A tryptophan, set beside a phenylalanine in a loop, was the most distinctive residue of the binding site on the target, a flavodoxin-like domain-containing protein from Corynebacterium durum. The site also included neighbouring loops and a helix rich in lysine and arginine. All structures and outcomes described here were model predictions rather than experimental results.

Target sequence: MTLYVITESFFGNTRRIGEVIATELDVVLYGAASAPTDFADGDAVIVGAPTHNGRLPTPATREKALAMEGARMYDNCAGLLEWLEEVRGKGSSVRAAAFDTVVPGGAWFGSAAKRSVKKLKRIGFQVDTPAEHFLVAGTPPVLRDGELVHARDWAARLAERWQVG

Starting minibinder, 86 residues: SSEALREVVAIFRRLRELEKSEDEGYDDEWERLVNRLYEIVREYFPEDYPAFVVFQGNRGVKDADDDKVTVEEALDFADAIQELVK

Predicted starting complex, target first:
Amino acid sequence: MTLYVITESFFGNTRRIGEVIATELDVVLYGAASAPTDFADGDAVIVGAPTHNGRLPTPATREKALAMEGARMYDNCAGLLEWLEEVRGKGSSVRAAAFDTVVPGGAWFGSAAKRSVKKLKRIGFQVDTPAEHFLVAGTPPVLRDGELVHARDWAARLAERWQVG
Amino acid sequence: SSEALREVVAIFRRLRELEKSEDEGYDDEWERLVNRLYEIVREYFPEDYPAFVVFQGNRGVKDADDDKVTVEEALDFADAIQELVK
């Protein structure tokens, strides 16, 4: 079983969450543009992106984010949305989970992670955990205190669930 | 102004309905509604536009002179929006 952590990020917040998760699980972090798109039976993926307009980042919203001071490309011209379009489902034999970064209250009508869960299920991944949200605030956005501990704890819960499943 | 506010509320209610839908085709409607929402807020509620941009997670817009939004302002805006769409 190989476990993959895959992120898209512009201000480092989502990448930092992904790094904490990958460290807890003893795996490598991938950027979405360079992540594997083919999986073996028993593999698992954890995907993360910032929430833009209640959804995953798009080319248009990436352009707007990159115009802001402090933004940089952690992934080049393609992100998690494009990765999801390239991945073919492996039936019920590959598990997945999704997280995002989002402002407080911003997930009530949609989020990058909620959209990722729906897309992963439609592709054929087994998603048996709800979307996980990590909070940011400010201009430029920064993670709220405690969210790195939250990420470590969430990763530990996934490891337990997927090892006993 | 009150017509613009009614349109904002209607758009947020529709976005919430689309969020609950499993229909794959809703992404195009979502994008059109969000774009319309940005137009309305920028035109008719310019004082709220910076907080709206932060609330939507799109931080690349530099249309307002006052581009610093505190945590408290983002939370207040989120609460106000949720109240409007109840």

Each variant carried one binder substitution and was compared with the current lead, initially the starting design.

## Tyr38→Gln

Tyr38→Gln yielded a binder predicted to grip the target less firmly than the current lead. The tyrosine, in helix 2, had packed against target Asn53 and hydrogen-bonded to it. The shorter glutamine may have been unable to do both, although the variant could not be placed reliably on the target.

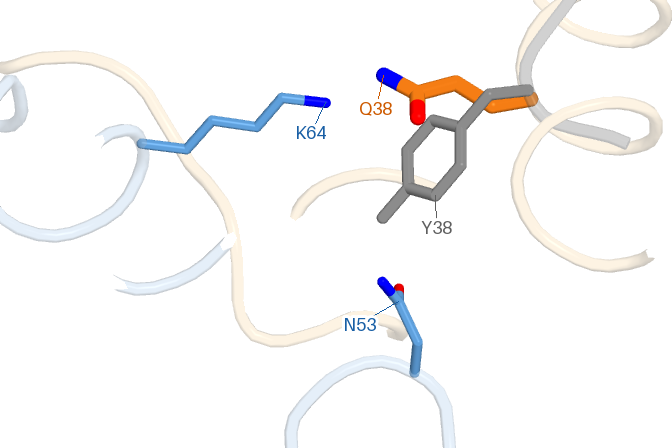
Tyr38→Gln overlaid on the earlier pose near target Asn53 and Lys64, with the old side chain gray, the new one orange and target residues blue. Throughout, dashed lines are the polar contacts of just the one model drawn; the text follows the consensus of the predictions, so the two can differ.

## Glu19→Asp

Placed in the current lead, Glu19→Asp seemed favorable to predicted binding and was carried forward. This helix 1 residue kept its contacts with target Phe109, Gly110 and Lys118 and added a salt bridge to target Lys114. The shorter side chain probably positioned its carboxylate better, outweighing a salt bridge lost between binder Asp27 and target Lys119.

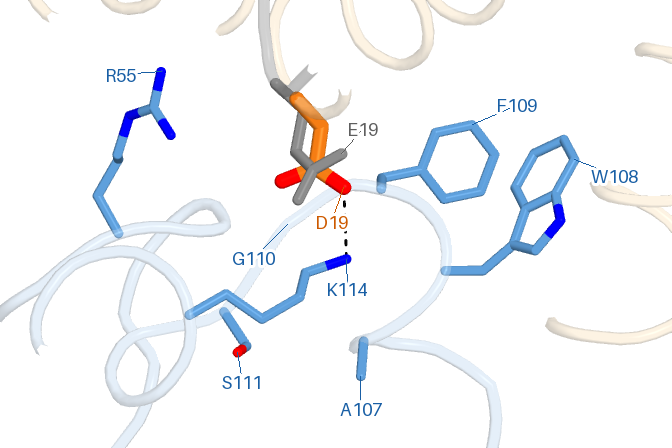
Glu19→Asp with target Trp108, Phe109, Gly110 and Lys114.

## Ala78→Ser

Judged against the current lead, Ala78→Ser conferred greatly improved predicted binding and was retained. In helix 4, alanine had rested on target Gly105, whereas serine only grazed that residue and target Pro104, which hardly explained the gain. The benefit may have been indirect, since binder Phe12, Arg16 and Leu18 gained contacts with target Trp108, Phe109 and Lys118, respectively.

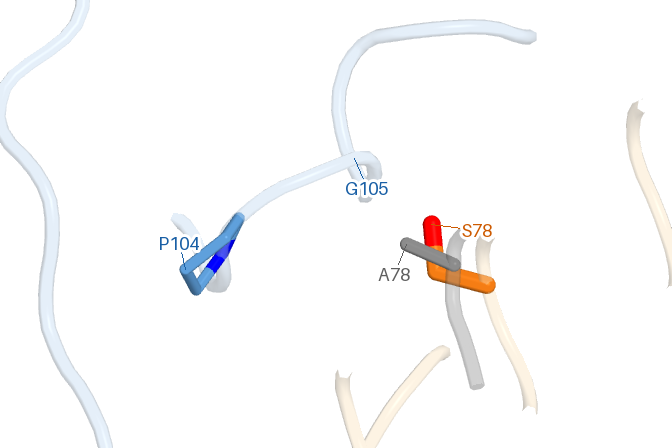
Ala78→Ser beside target Pro104 and Gly105.

## Phe55→Tyr

With Phe55→Tyr, the modelled complex seemed more loosely bound. The helix 3 phenylalanine had lain against target Gly106, Trp108 and Phe109. Tyrosine gained a hydrogen bond to the backbone of target Gly105 but lost the tryptophan contact, suggesting that aromatic packing was worth more here than the added polar bond.

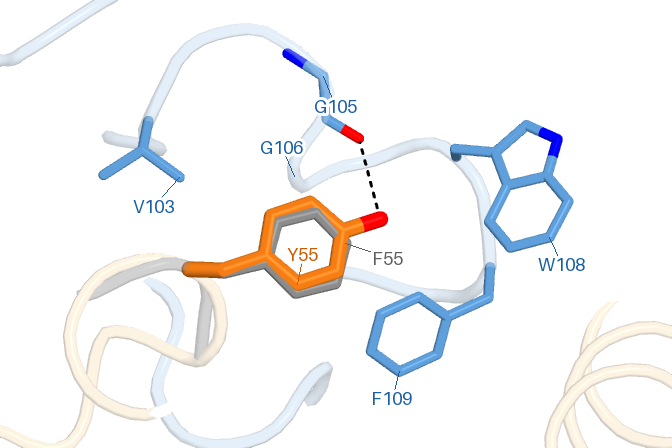
Phe55→Tyr with target Gly105, Gly106, Trp108 and Phe109.

## Glu24→Lys

The essential effect of Glu24→Lys was to reduce predicted binding sharply. This loop glutamate had formed salt bridges with target Lys119 and Arg122 and a backbone hydrogen bond with target Arg115. Lysine merely leaned on target Arg122, and its positive charge was presumably ill suited to the basic helix.

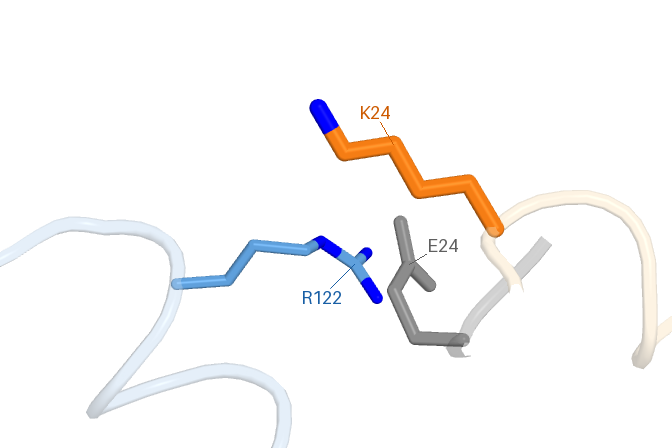
Glu24→Lys near target Arg122, with the old binder overlaid on the new pose.

## Asn58→Ile

Asn58→Ile produced a binder expected to hold the target far less firmly. The loop asparagine had only brushed target Asn53, Thr61 and Lys64, and no dependable pose emerged for the variant. The contacts left the loss unexplained, though a branched, nonpolar residue may have distorted the loop.

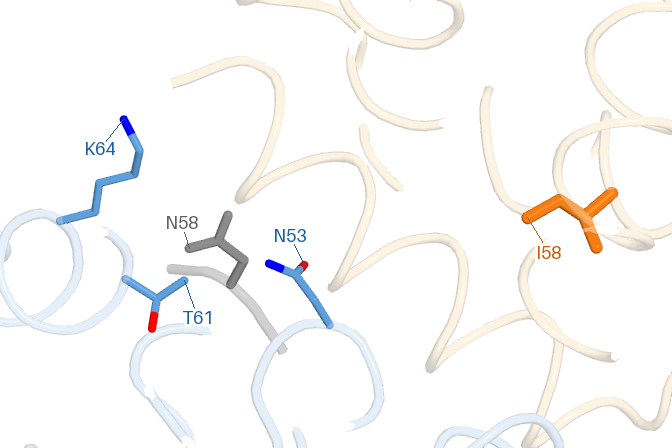
Asn58→Ile overlaid on the earlier pose near target Asn53, Thr61 and Lys64.

## Asp66→Thr

Introduced into the current lead, Asp66→Thr appeared to favor computed binding and was kept. Both residues made a backbone hydrogen bond from this loop position to target Thr139. Binder Arg59 gained packing against that same threonine, so the substitution may have helped the surrounding loop settle onto the target.

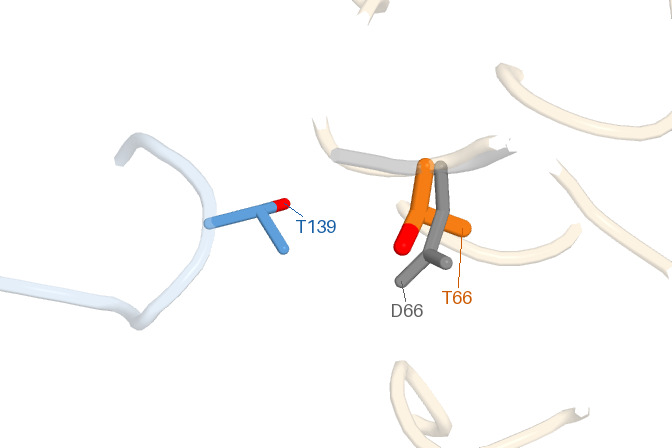
Asp66→Thr beside target Thr139.

## Glu31→Gln

Relative to the current lead, Glu31→Gln conferred greatly diminished predicted binding. The helix 2 glutamate had made marginal contact with target Arg55, while glutamine had no persistent partner. Removing the charge plausibly weakened a longer-range attraction to the arginine. Binder Asp23 also lost its backbone hydrogen bond to target Lys118.

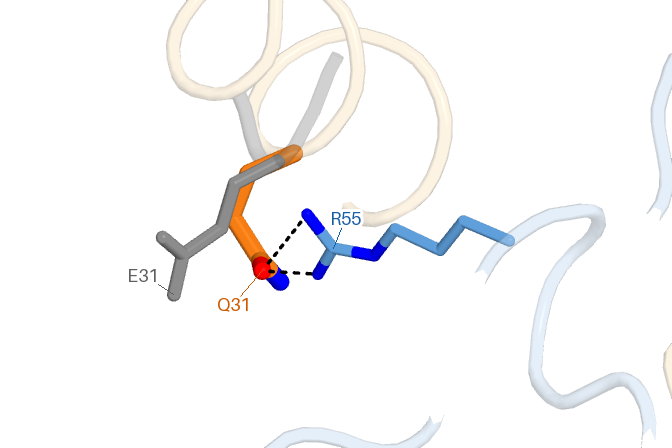
Glu31→Gln near target Arg55.

## Ser78→Tyr

With Ser78→Tyr, the computed complex appeared much more loosely bound. Serine had sat lightly against target Pro104 and Gly105; tyrosine instead reached target Trp108, which lost its contact with binder Phe55. The position probably lacked room for a large ring unless neighbouring packing gave way.

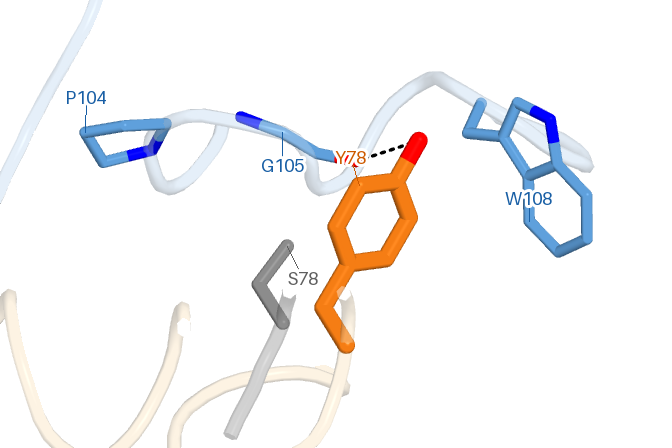
Ser78→Tyr with target Pro104, Gly105 and Trp108.

## Glu31→Trp

In essence, Glu31→Trp lowered predicted binding severely. Where glutamate had only skimmed target Arg55, tryptophan packed against target Asn53, Arg55 and Thr58, but binder helix 1 lost contacts with target Phe109, Lys114 and Lys118. Taken with the glutamine variant, this suggested that negative charge mattered more here than contact area.

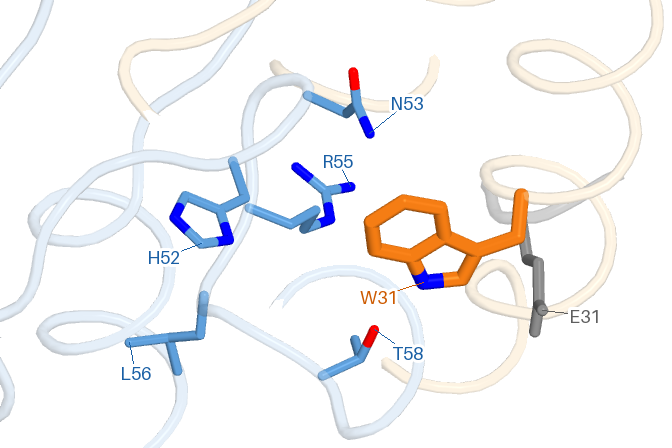
Glu31→Trp with target Asn53, Arg55 and Thr58.

## Val54→Phe

Val54→Phe gave a binder modelled as gripping the target much less firmly. The helix 3 valine had lightly touched target Val103 and Thr139, and phenylalanine made similarly slight contact with target Val103 and Gly138. Its bulk may have shifted the binder, whose Arg16, Asp19 and Asp23 all lost contacts.

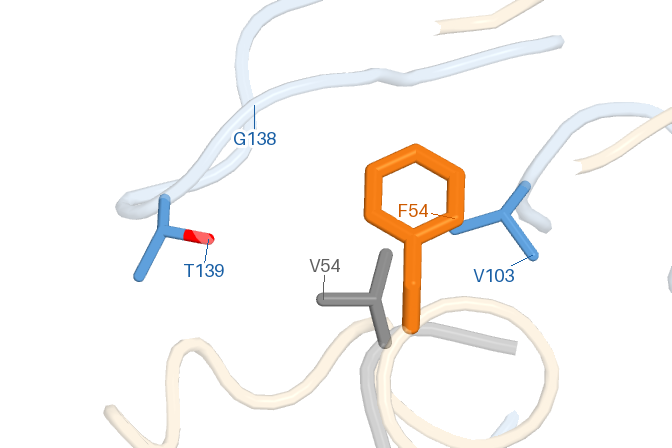
Val54→Phe near target Val103, Gly138 and Thr139.

## Phe12→His

Within the current lead, Phe12→His seemed strongly unfavorable to predicted binding. The helix 1 phenylalanine had engaged target Trp108 and Phe109, whereas histidine reached only the latter. Binder Leu15 and Arg16 also lost their packing with target Phe109, implying that the smaller, more polar ring loosened a shared hydrophobic cluster.

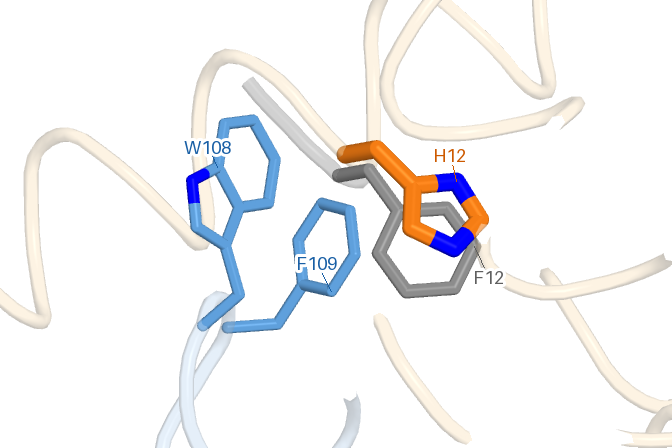
Phe12→His beside target Trp108 and Phe109.

## Arg59→Tyr

Compared with the current lead, Arg59→Tyr conferred no appreciable change in predicted binding and was not adopted. Tyrosine preserved this loop position's packing against target Met68, Thr139 and Pro141 but lost the hydrogen bonds to target Gly138 and Thr139. Packing therefore appeared to be the main contribution.

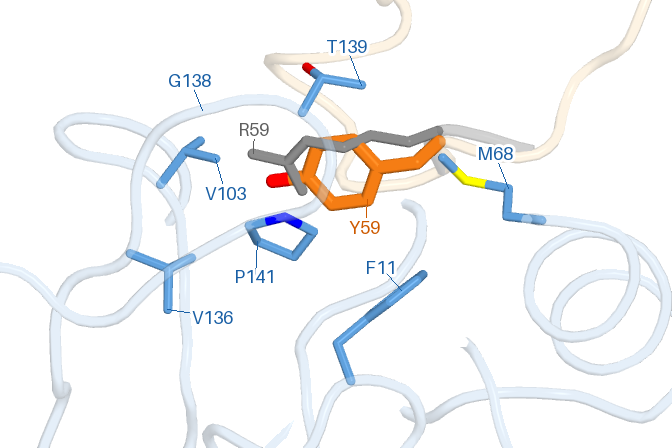
Arg59→Tyr with target Met68, Gly138, Thr139 and Pro141.

## Val85→Trp

With Val85→Trp, the predicted complex seemed less tightly bound. The helix 4 valine had contacted target Trp108, and its replacement reached target Phe109 as well. However, binder Phe12 and Arg16 lost contacts with this aromatic pair, suggesting that the larger side chain competed with helix 1 for the same surface.

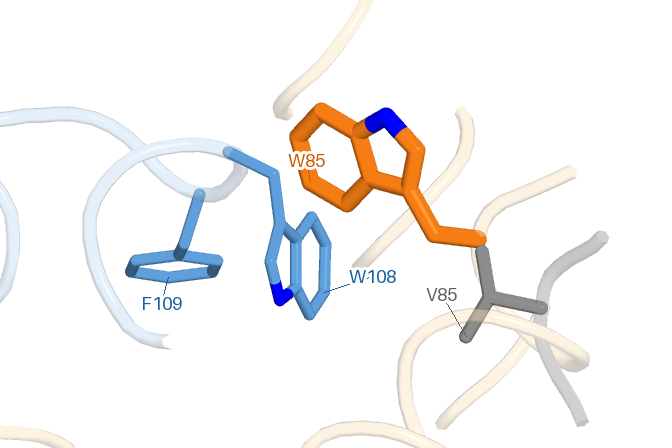
Val85→Trp beside target Trp108 and Phe109.

## Gln56→Met

Gln56→Met essentially left predicted binding as it was, and the current lead stood. Both helix 3 residues packed against target Asn53 and shared a backbone-to-backbone hydrogen bond with it. Methionine also touched target Phe109, but the unchanged backbone bond was probably the more important interaction.

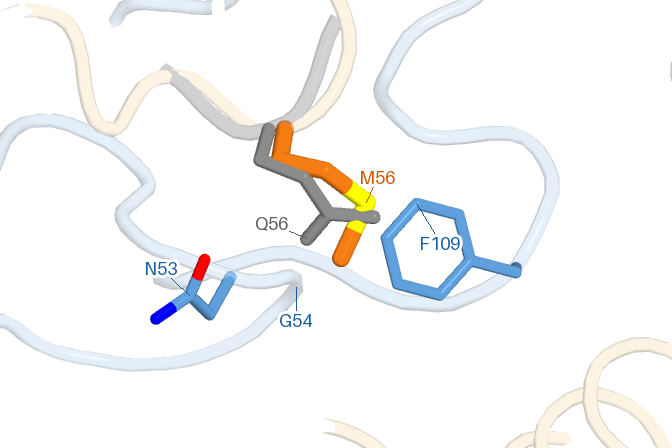
Gln56→Met with target Asn53, Gly54 and Phe109.

## Gly57→Asn

Gly57→Asn yielded a binder with a far weaker predicted grip. The loop glycine had scarcely met target Thr51 and His52. Asparagine packed against target Thr51, Val102 and Val103 and hydrogen-bonded to the backbone of the last, yet binder Phe12 and Leu15 lost contacts with the target's aromatic pair. A side chain here may have pushed the binder out of position.

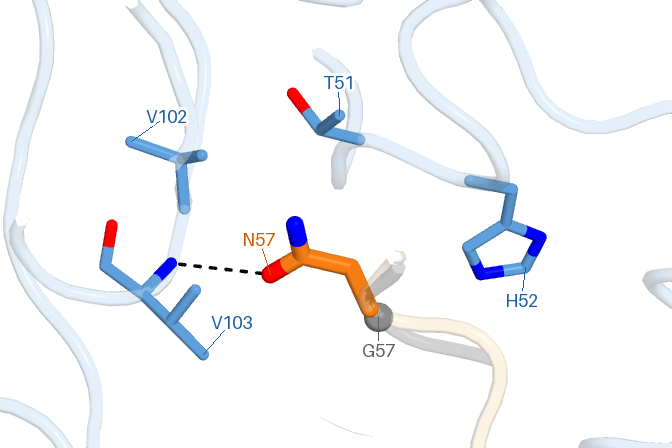
Gly57→Asn with target Thr51, His52, Val102 and Val103.

## Preferences of the site

The best design combined Glu19→Asp, Asp66→Thr and Ala78→Ser, and its predicted binding was far better than that of the starting design.

Final sequence: SSEALREVVAIFRRLRELDKSEDEGYDDEWERLVNRLYEIVREYFPEDYPAFVVFQGNRGVKDADTDKVTVEEALDFSDAIQELVK

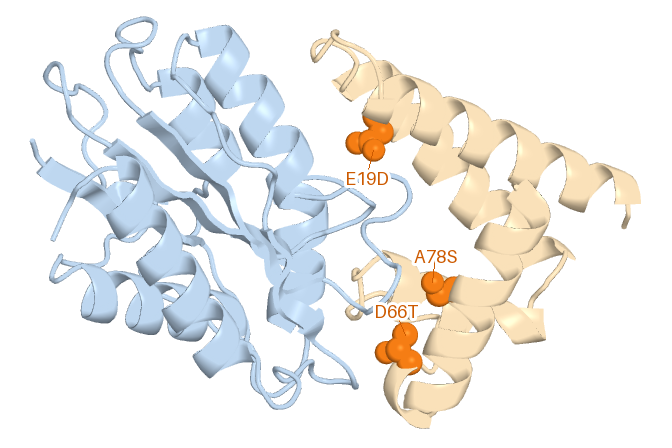
The final complex, with the target pale blue, the binder pale orange and side chains differing from the start as orange spheres.

The predictions favored a binder that surrounded target Trp108 and Phe109 with nonpolar side chains, notably phenylalanines at positions 12 and 55 and a compact valine at 85. They also favored acidic residues facing the target's basic ones: binder Asp19 for target Lys114, binder Glu24 for target Lys119 and Arg122, and binder Glu31 near target Arg55. Target Asn53 was served by binder Tyr38 and the backbone of position 56, which accepted glutamine or methionine. Near target Thr139, threonine was preferred to aspartate at binder position 66, while arginine or tyrosine could supply the packing at 59.

Where the binder made only light contact, the predictions favored its modestly sized Val54, Gly57, Asn58 and Ser78. They disfavored removing the acidic charge at 24 or 31, making the rings at 12 or 55 more polar, and adding bulk that won a local contact at the expense of packing around the target's aromatic pair.